Target, a glyoxalase-like domain-containing protein from Geodermatophilaceae: MSDVRASPILPVSDLDRALEHYAALGFLTSRWSEDYGFAAWRGLELHLSVHEGHDPLRTASAVFLHVPDPDAVHAQWSAAGIGRDLAPEDKPWHVREGAHIDDDGNLLRYGGPIASPS

Starting minibinder: SNKMTEEQFKEKYGEDENLFFAEFLKDKYILLLDHGKTKEDMKDFIRENYNFTDKFVDDIVEYIQ

Computed backbone of the complex, before any changes:
């Protein structure tokens, strides 16, 4: 119940392509200008900002999303068949974590509670 | 093969934050490999973005590969 929220700002090369990418993942997208847009999903709001000379293979841009069910996120995002999806695994830092890498090299790590056996 | 095991990496660098960070690098390495890049390109990525010792760079790339 924090009164502080974050909206990650992700660099992109081509705003239309980025908006299409996130729409295909199931985000509700909107354009604010030629160079700036938004992608909203389950209370997360991403900003998409065009950066001159952006290189997807040289960026260290990343976010860590806390999600209740990382397997469900993986199922939804991998079904879109875009970008790259890394299936969730239980990690030594005590979360079950997967990842999505968009076409601009932005790394969306997401993690949630390790499910109890049974 | 020069691949470093998780156990070997943990022995040298076993702090959770090093492992959490290594996971980011592993994900980026997968992206680089998908685009035909090499192990040396991954070391260059790390050197461009971070100020680690050459030994640490070599070790972490041998771990995440």
């Amino acid at each position: 119940m924090s009164d502080v929220r974050a909206s990650p700002i992700l660099p992109v090369s081509d705003l239309d392509r980025a908006l299409e990418h996130y729409a295909a993942l199931g985000f509700l997208t909107s354009r604010w200008s030629e160079d700036y847009g938004f992608a909203a999903w389950r209370g997360l709001e991403l900003h998409l900002s065009v950066h001159e000379g952006h290189d997807p293979l040289r960026t260290a841009s990343a976010v860590f999303l806390h999600v209740p069910d990382p397997d469900a996120v993986h199922a939804q995002w991998s079904a879109a068949g875009i970008g790259r999806d890394l299936a969730p695994e239980d990690k030594p830092w005590h979360v079950r974590e997967g990842a999505h890498i968009d076409d601009d090299g932005n790394l969306l790590r997401y993690g949630g509670p390790i499910a109890s056996p049974s | 093969s020069n691949k470093m095991t998780e156990e070997q990496f943990k022995e040298k660098y076993g702090e959770d934050e090093n492992l959490f960070f290594a996971e980011f690098l592993k994900d980026k390495y997968i992206l680089l490999l998908d685009h035909g890049k090499t192990k040396e390109d991954m070391k260059d990525f790390i050197r461009e973005n971070y100020n680690f010792t050459d030994k640490f760079v070599d070790d972490i790339v041998e771990y995440i590969q």

All structures and outcomes here came from computational prediction, and none was measured.

## Mutant 1

The binder received Phe20Trp, Glu23Asp and Phe45Leu. On helix 2, Phe20 had packed against target Phe64, Trp93 and Arg109, with a backbone hydrogen bond to Arg109, while Glu23 lay against Trp93 and Arg109 and formed a salt bridge with Lys91. On helix 3, Phe45 had covered target Arg58, Thr59 and Ala60.

Introducing these replacements gave a decline in predicted binding, and the starting design remained the incumbent. Trp20 touched only target Trp93, and Leu45 only Arg58. Asp23 paired with target Lys91 and Arg109 but sat near the like-charged Glu97. Lost packing probably outweighed the new charge pairing.

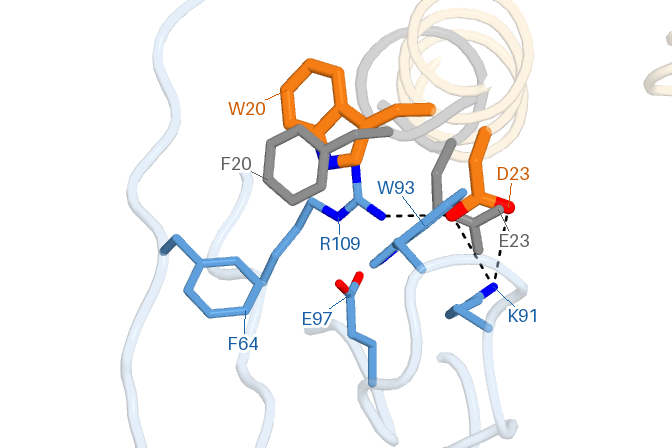
Glu23Asp and Phe20Trp near target Phe64, Lys91, Trp93, Glu97 and Arg109, with old side chains gray, new ones orange and target residues blue. The close-ups each come from a single predicted structure, whose polar contacts are dashed; the description keeps to bonds found in a majority of the models.

## Mutant 2

Asp16Glu and Phe24Gln both fell on binder helix 2. Asp16 had grazed target Pro92, and Phe24 had packed against Ala60, Ala62 and Leu107.

Predicted binding stayed about level, so the incumbent stood. Glu16 only brushed the target around Trp93. Gln24 lay against target Leu107 and Arg109, and binder Leu32 and Lys37 settled onto target Leu57. The ring at position 24 appeared dispensable.

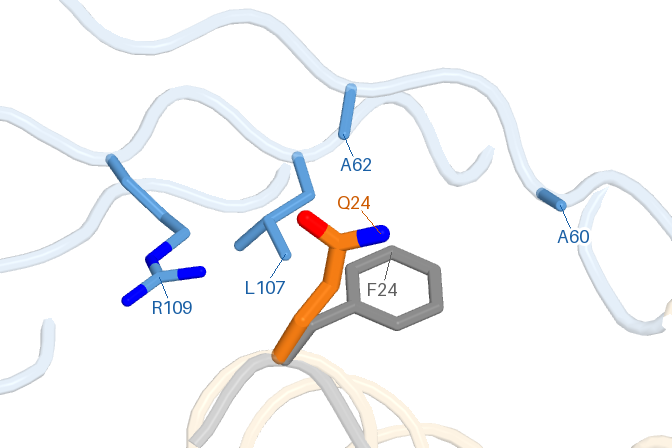
Phe24Gln beside target Ala60, Ala62, Leu107 and Arg109.

## Mutant 3

Leu19Tyr, Phe20Ile and Glu23Leu changed the binder residues around target Trp93. Leu19 had also touched target Pro92, Phe20 had reached Phe64 and Arg109, and Glu23 had paired with Lys91.

This mutant was predicted to bind far worse and was dropped. The model could not place it reliably. Losing both an aromatic ring and a salt bridge was a plausible cause, although no single replacement could be blamed.

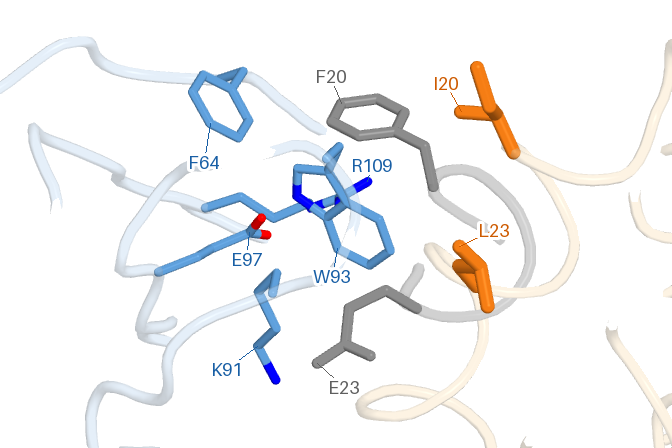
Glu23Leu and Phe20Ile laid onto the earlier design's pose, near target Phe64, Lys91, Trp93 and Arg109.

## Mutant 4

The binder took Glu23Arg, Lys28Arg and Ile30Leu. Glu23 had paired with target Lys91, Lys28 had hydrogen-bonded to the backbone of Thr59 and Gly105, and Ile30 had rested on Arg84 and Leu86.

Introduced into the incumbent, the set produced a large loss in predicted binding and was discarded. No dependable pose emerged. Arg23 would have put a positive charge near target Lys91 and Arg109, making repulsion one possible explanation.

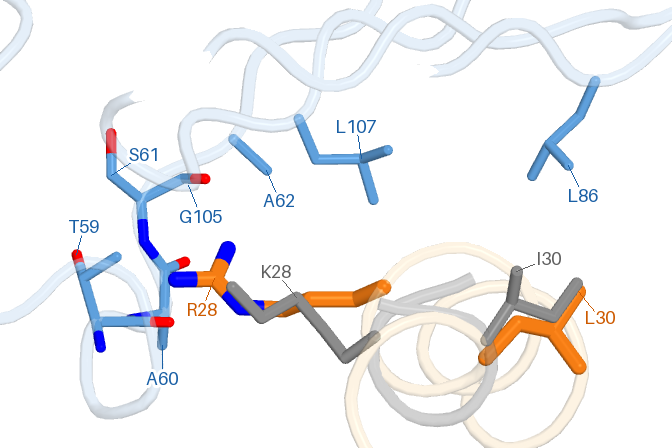
Lys28Arg and Ile30Leu overlaid on the earlier design's pose, with target Thr59, Leu86, Gly105 and Leu107.

## Mutant 5

Asp16Glu was paired with Leu31Phe. Binder Asp16 had only skimmed target Pro92, while Leu31, farther along helix 2, had packed against Leu57 and Ile101.

With both applied, predicted binding was enhanced, and this mutant became the incumbent. Glu16 hydrogen-bonded to target His94. Phe31 kept the leucine's contacts and added target Pro56 and Gly105, suggesting that a broad ring filled this patch better. Asp16Glu had brought no net gain in mutant 2, but it had not bonded to His94 there, so either replacement could have contributed.

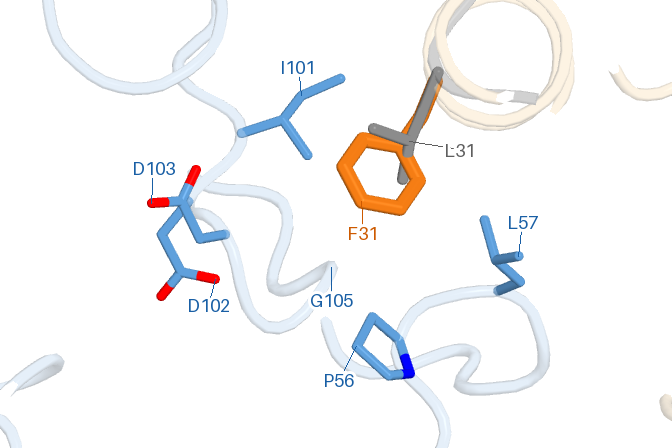
Leu31Phe among target Pro56, Leu57, Ile101 and Gly105.

## Mutant 6

Glu23Phe, Asp34Leu and Phe45Ala were made together. Binder Glu23 and Asp34 had formed salt bridges with target Lys91 and Arg84, respectively, and Phe45 had covered the loop from Arg58 to Ala60.

The result was a steep decline in predicted binding, leaving the incumbent unchanged. The binder's placement was uncertain. Nonpolar side chains could not supply the lost charge pairs, and alanine offered little packing surface, so all three may have hurt.

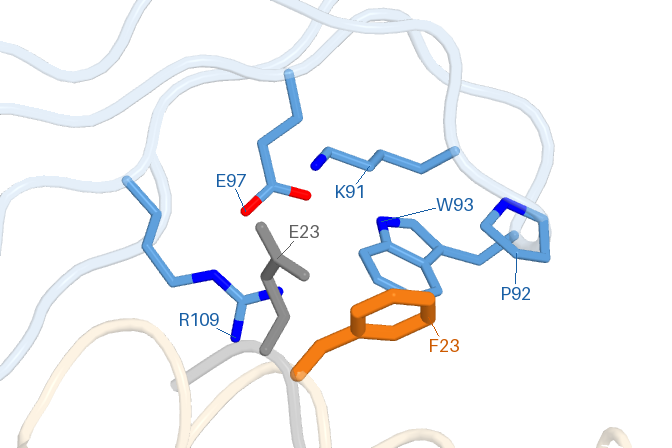
Glu23Phe superimposed on the earlier design's pose, near target Lys91, Trp93, Glu97 and Arg109.

## Mutant 7

The replacements were Glu6Gln and Asp34Glu. Glu6, on binder helix 1, had made glancing contact with target Pro92, and Asp34 had paired with Arg84.

Predicted binding dropped, and neither was kept. Gln6 still grazed target Pro92, while Glu34 retained the salt bridge and also packed against Arg84. These contacts did not explain the drop.

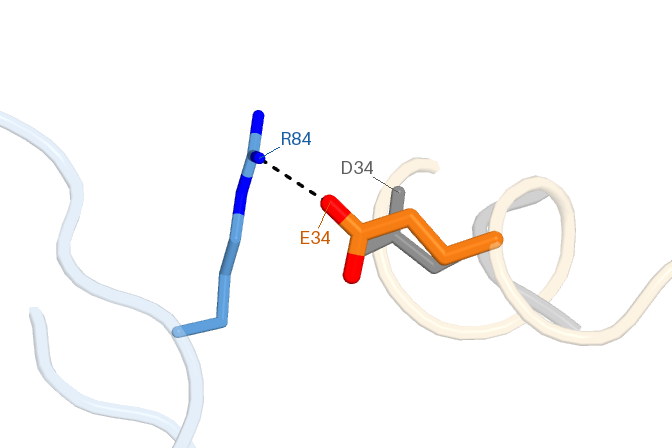
Asp34Glu beside target Arg84.

## Mutant 8

This mutant combined Asp27Phe, Lys37Tyr and Phe45Val. Binder Asp27 had lain on target Leu86 and Leu107, near the like-charged Glu97. Lys37, in a binder loop, had brushed target Leu57, and Phe45 had covered Arg58 through Ala60.

The modelled interface bound far worse, and the incumbent stayed. Without a trustworthy pose, the cause was unclear, though shrinking Phe45 was again a candidate.

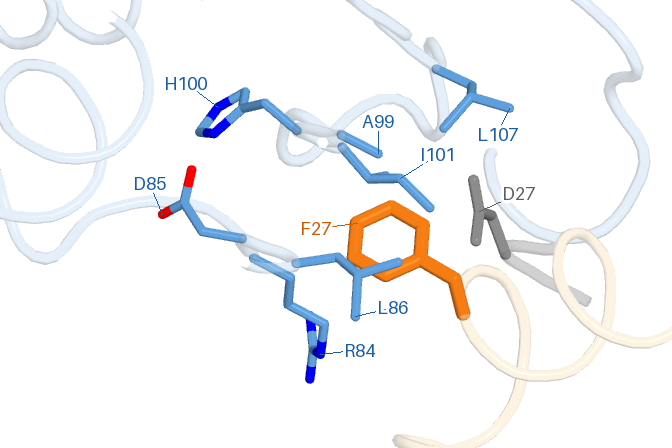
Asp27Phe with target Arg84, Leu86, Ala99, Ile101 and Leu107.

## Mutant 9

Phe31Leu restored the binder's original leucine, and Leu32Phe put a ring next door. Phe31 had contacted target Pro56, Leu57, Ile101 and Gly105, whereas Leu32 had scarcely reached Leu57.

The pair produced a large loss in predicted binding and was set aside. Leu31 gave up target Pro56 and Gly105, and binder Lys28 lost its hydrogen bond to the Gly105 backbone. Phe32 and Lys37 packed against target Leu57, but a ring at 32 apparently could not substitute for one at 31.

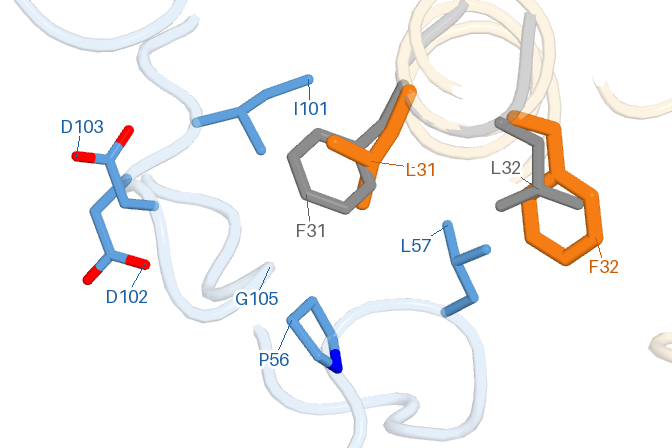
Phe31Leu and Leu32Phe near target Pro56, Leu57, Ile101 and Gly105.

## Mutant 10

Binder helix 2 received Phe24Gln, Leu25Met and Asp27Tyr. Phe24 had touched target Ala60, Ala62 and Leu107, and Asp27 had touched Leu86 and Leu107. Leu25 had no stable contact.

Predicted binding was roughly maintained, and the incumbent held. Gln24 hydrogen-bonded to target Arg109. Tyr27 spread across target Leu86, Ala99, Leu107 and Arg109 and hydrogen-bonded to Glu97, while Met25 stayed off the interface. Binder Phe20 lost its backbone bond to Arg109 and Glu23 stopped packing there, perhaps offsetting the gains.

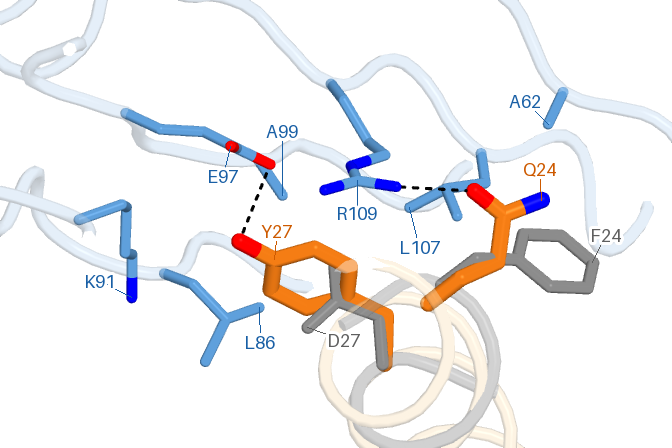
Asp27Tyr and Phe24Gln with target Leu86, Glu97, Ala99, Leu107 and Arg109.

## Mutant 11

Phe24Gln and Asp27Tyr returned, now with Tyr63Glu. Binder Phe24 and Asp27 had shared target Leu107, while Tyr63, on helix 4, had no lasting target contact.

This combination gave an improvement in predicted binding and became the incumbent. Tyr27 again covered the patch around target Leu86 and bonded to Glu97, trading an acid near another acid for a hydrogen-bond donor. Gln24 bonded to target Arg109 and packed on Leu107. Binder Lys28 gained a bond to the target Leu57 backbone, and Phe20 kept its bond to Arg109. Glu63 touched nothing on the target, so any advantage over mutant 10 from Glu63, or from retaining Leu25, was presumably indirect.

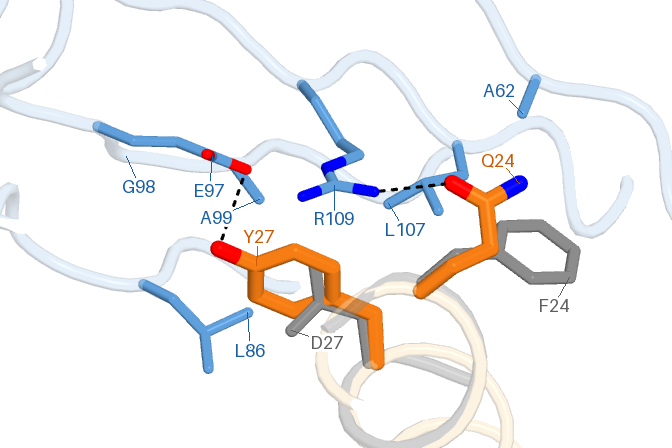
Asp27Tyr and Phe24Gln near target Ala62, Leu86, Glu97, Leu107 and Arg109.

## Mutant 12

The binder took Glu23Asp, Gln24Glu and Glu48Gln. Glu23 had paired with target Lys91, Gln24 had hydrogen-bonded to Arg109, and Glu48, on helix 3, had paired with Arg58.

Predicted binding dropped sharply, and the mutant was rejected. Asp23 kept its salt bridge and Glu24 formed one with target Arg109, but Gln48 made only a hydrogen bond to Arg58, and binder Tyr27 lost its bond to target Glu97. The new charge pair apparently could not offset the other changes.

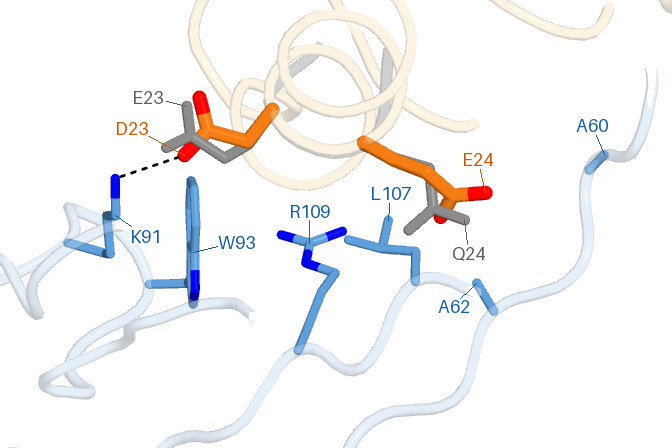
Gln24Glu and Glu23Asp beside target Lys91, Trp93, Leu107 and Arg109.

## Mutant 13

Gln8Glu and Tyr13Phe lay on binder helix 1, and Asn18Tyr on helix 2. None of the old residues had touched the target consistently.

The modelled interface bound better, and all three were carried into a new incumbent. The new side chains also stayed clear of the target, so contacts offered no explanation. An effect on the binder's own fold was possible.

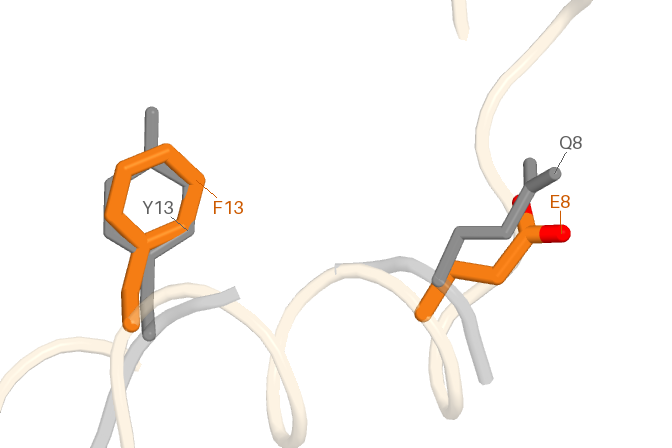
Gln8Glu and Tyr13Phe, with no target residue close enough to draw.

## Mutant 14

Glu16Tyr and Gln24Leu replaced two polar binder residues. Glu16 had hydrogen-bonded to target His94, and Gln24 had bonded to Arg109 while packing on Leu107.

Introduced into the incumbent, they produced a loss in predicted binding and were not retained. Tyr16 rested on target Pro92, and Leu24 only skimmed Ala62, Leu107 and Arg109. The modest packing probably failed to repay the lost hydrogen bonds.

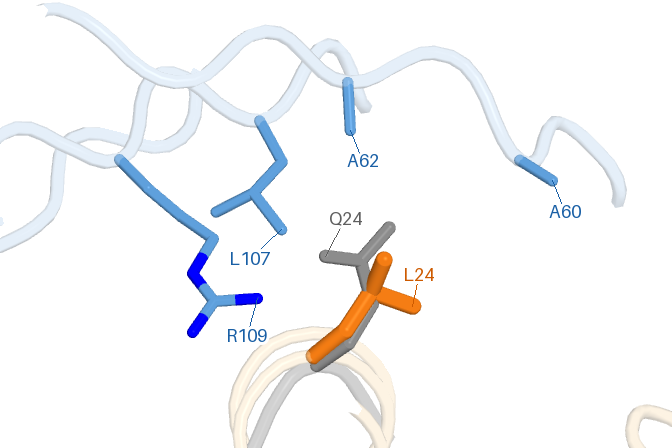
Gln24Leu near target Ala60, Ala62, Leu107 and Arg109.

## Mutant 15

Phe20Val and Phe45Ser exchanged binder rings for small side chains. Phe20 had contacted target Phe64, Trp93 and Arg109, and Phe45 the loop from Arg58 to Ala60.

Predicted binding was greatly reduced, and the incumbent remained. Val20 reached only target Trp93, and Ser45 made no stable contact. Binder Glu16 and Lys28 also lost bonds to target His94 and Pro56, respectively, suggesting that the rings helped seat the wider interface.

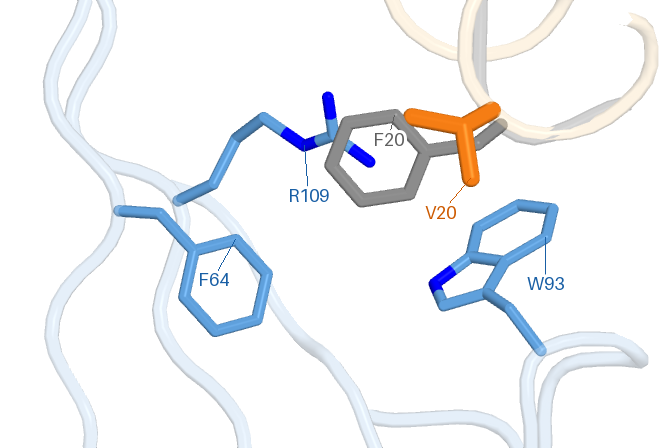
Phe20Val with target Phe64, Trp93 and Arg109.

## Mutant 16

Tyr27Glu, Lys28Thr and Ile30Val altered the middle of binder helix 2. Tyr27 had bonded to target Glu97, Lys28 to the backbone of Pro56, Leu57 and Thr59, and Ile30 had packed on Arg84 and Leu86.

They brought a large decline in predicted binding and were discarded. Glu27 kept the tyrosine's packing partners and paired with target Arg109, but placed negative charge near Glu97. Thr28 no longer reached the target loop, and Val30 lost Leu86. Binder Glu16 and Gln24 also lost their hydrogen bonds. Shorter reach and charge repulsion probably both contributed.

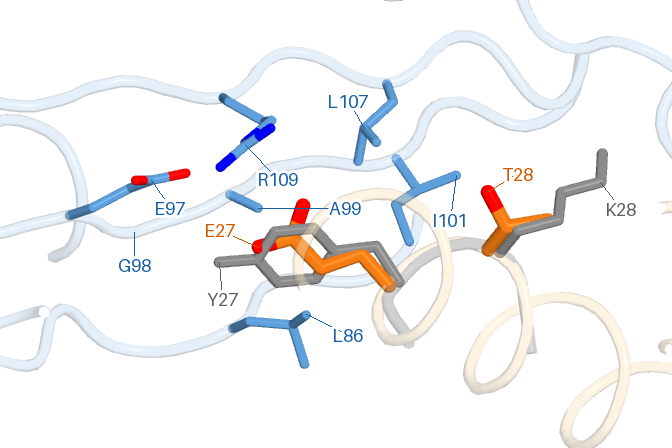
Tyr27Glu and Lys28Thr with target Leu86, Glu97, Ala99, Leu107 and Arg109.

## Mutant 17

Phe45Ala and Glu48Asp shortened side chains on binder helix 3. Phe45 had covered target Arg58, Thr59 and Ala60, and Glu48 had paired with Arg58.

Predicted binding dropped, so the incumbent was kept. Asp48 preserved the salt bridge, while Ala45 lost steady contact with the target. The missing ring was the likelier cause.

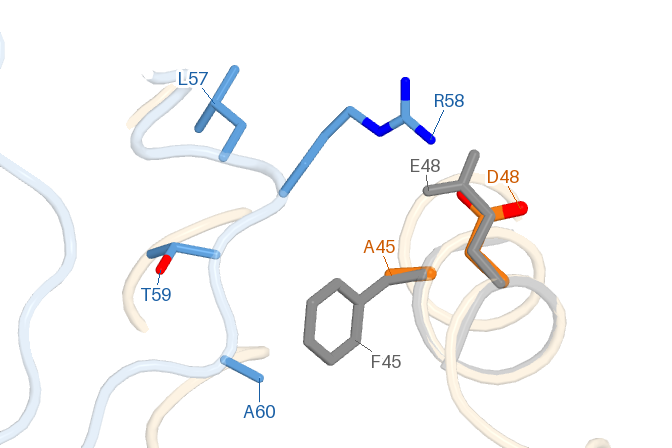
Phe45Ala and Glu48Asp beside target Leu57, Arg58, Thr59 and Ala60.

## Mutant 18

The binder received Leu19Glu, Phe20Pro and Glu48Ala. Leu19 had packed on target Pro92 and Trp93, Phe20 on Phe64, Trp93 and Arg109, and Glu48 had paired with Arg58.

This mutant was predicted to bind far worse and was not adopted. Glu19 and Pro20 held only target Trp93, Ala48 merely grazed Arg58, and binder Glu16 lost its bond to target His94. Proline, lacking a backbone NH, may also have disturbed helix 2.

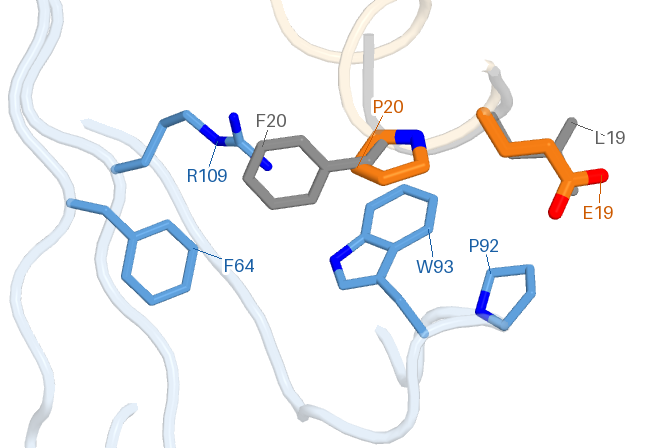
Phe20Pro and Leu19Glu near target Phe64, Pro92, Trp93 and Arg109.

## Mutant 19

Phe20Tyr added a hydroxyl, and Asp34Glu lengthened an acid. Binder Phe20 had sat against target Phe64, Trp93 and Arg109, and Asp34 had paired with Arg84.

Together they produced a large loss in predicted binding, and the incumbent stood. Tyr20 kept all the phenylalanine's contacts and Glu34 kept the salt bridge, so the contacts did not account for the loss. Burying a hydroxyl may have been costly, but Asp34Glu had also been part of the decline in mutant 7.

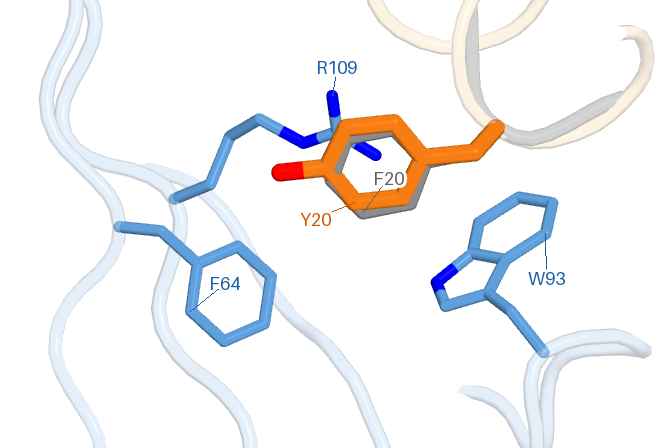
Phe20Tyr among target Phe64, Trp93 and Arg109.

## The final design

Mutant 13 was the best design overall: SNKMTEEEFKEKFGEEEYLFFAEQLKYKYIFLLDHGKTKEDMKDFIRENYNFTDKFVDDIVEEIQ

It carried Gln8Glu, Tyr13Phe, Asp16Glu, Asn18Tyr, Phe24Gln, Asp27Tyr, Leu31Phe and Tyr63Glu. Its interface was modelled with confidence, and it was predicted to bind far better than the start.

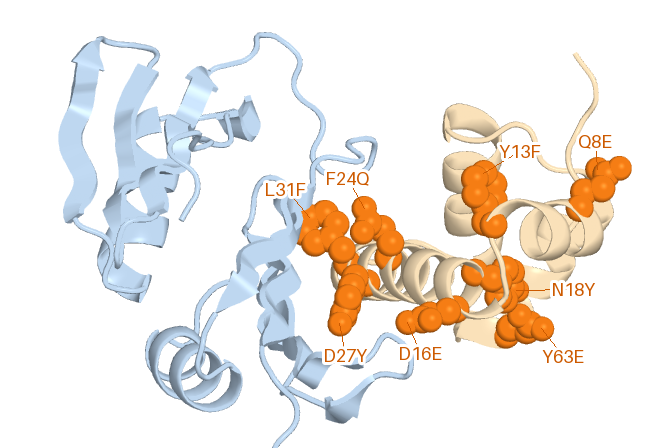
The final complex, with the target pale blue, the binder pale orange and side chains differing from the start as orange spheres.

## What the predictions favored

Binder helix 2 carried most of the interface, supported by helix 3. The predictions favored aromatic side chains at four binder positions: Phe20 against target Phe64, Trp93 and Arg109; Tyr27 across Leu86 and Leu107, with a hydrogen bond to Glu97; Phe31 between Pro56, Leu57, Ile101 and Gly105; and Phe45 over Arg58 to Ala60. Binder Leu19 and Ile30 added nonpolar packing on target Trp93 and Leu86, respectively.

Around these, the favored design had acids at binder positions 23, 34 and 48, facing target Lys91, Arg84 and Arg58. Binder Glu16 and Gln24 supplied hydrogen bonds to target His94 and Arg109, and the long Lys28 reached the target backbone around Leu57.

The predictions disfavored mutants that replaced binder Phe20, even with another aromatic, shrank Phe31 or Phe45, shortened Lys28, removed those acidic charges or lengthened Asp34. An acid at binder position 27, near target Glu97, also looked less suitable than tyrosine. Because every mutant combined replacements, these preferences remained inferences about individual positions.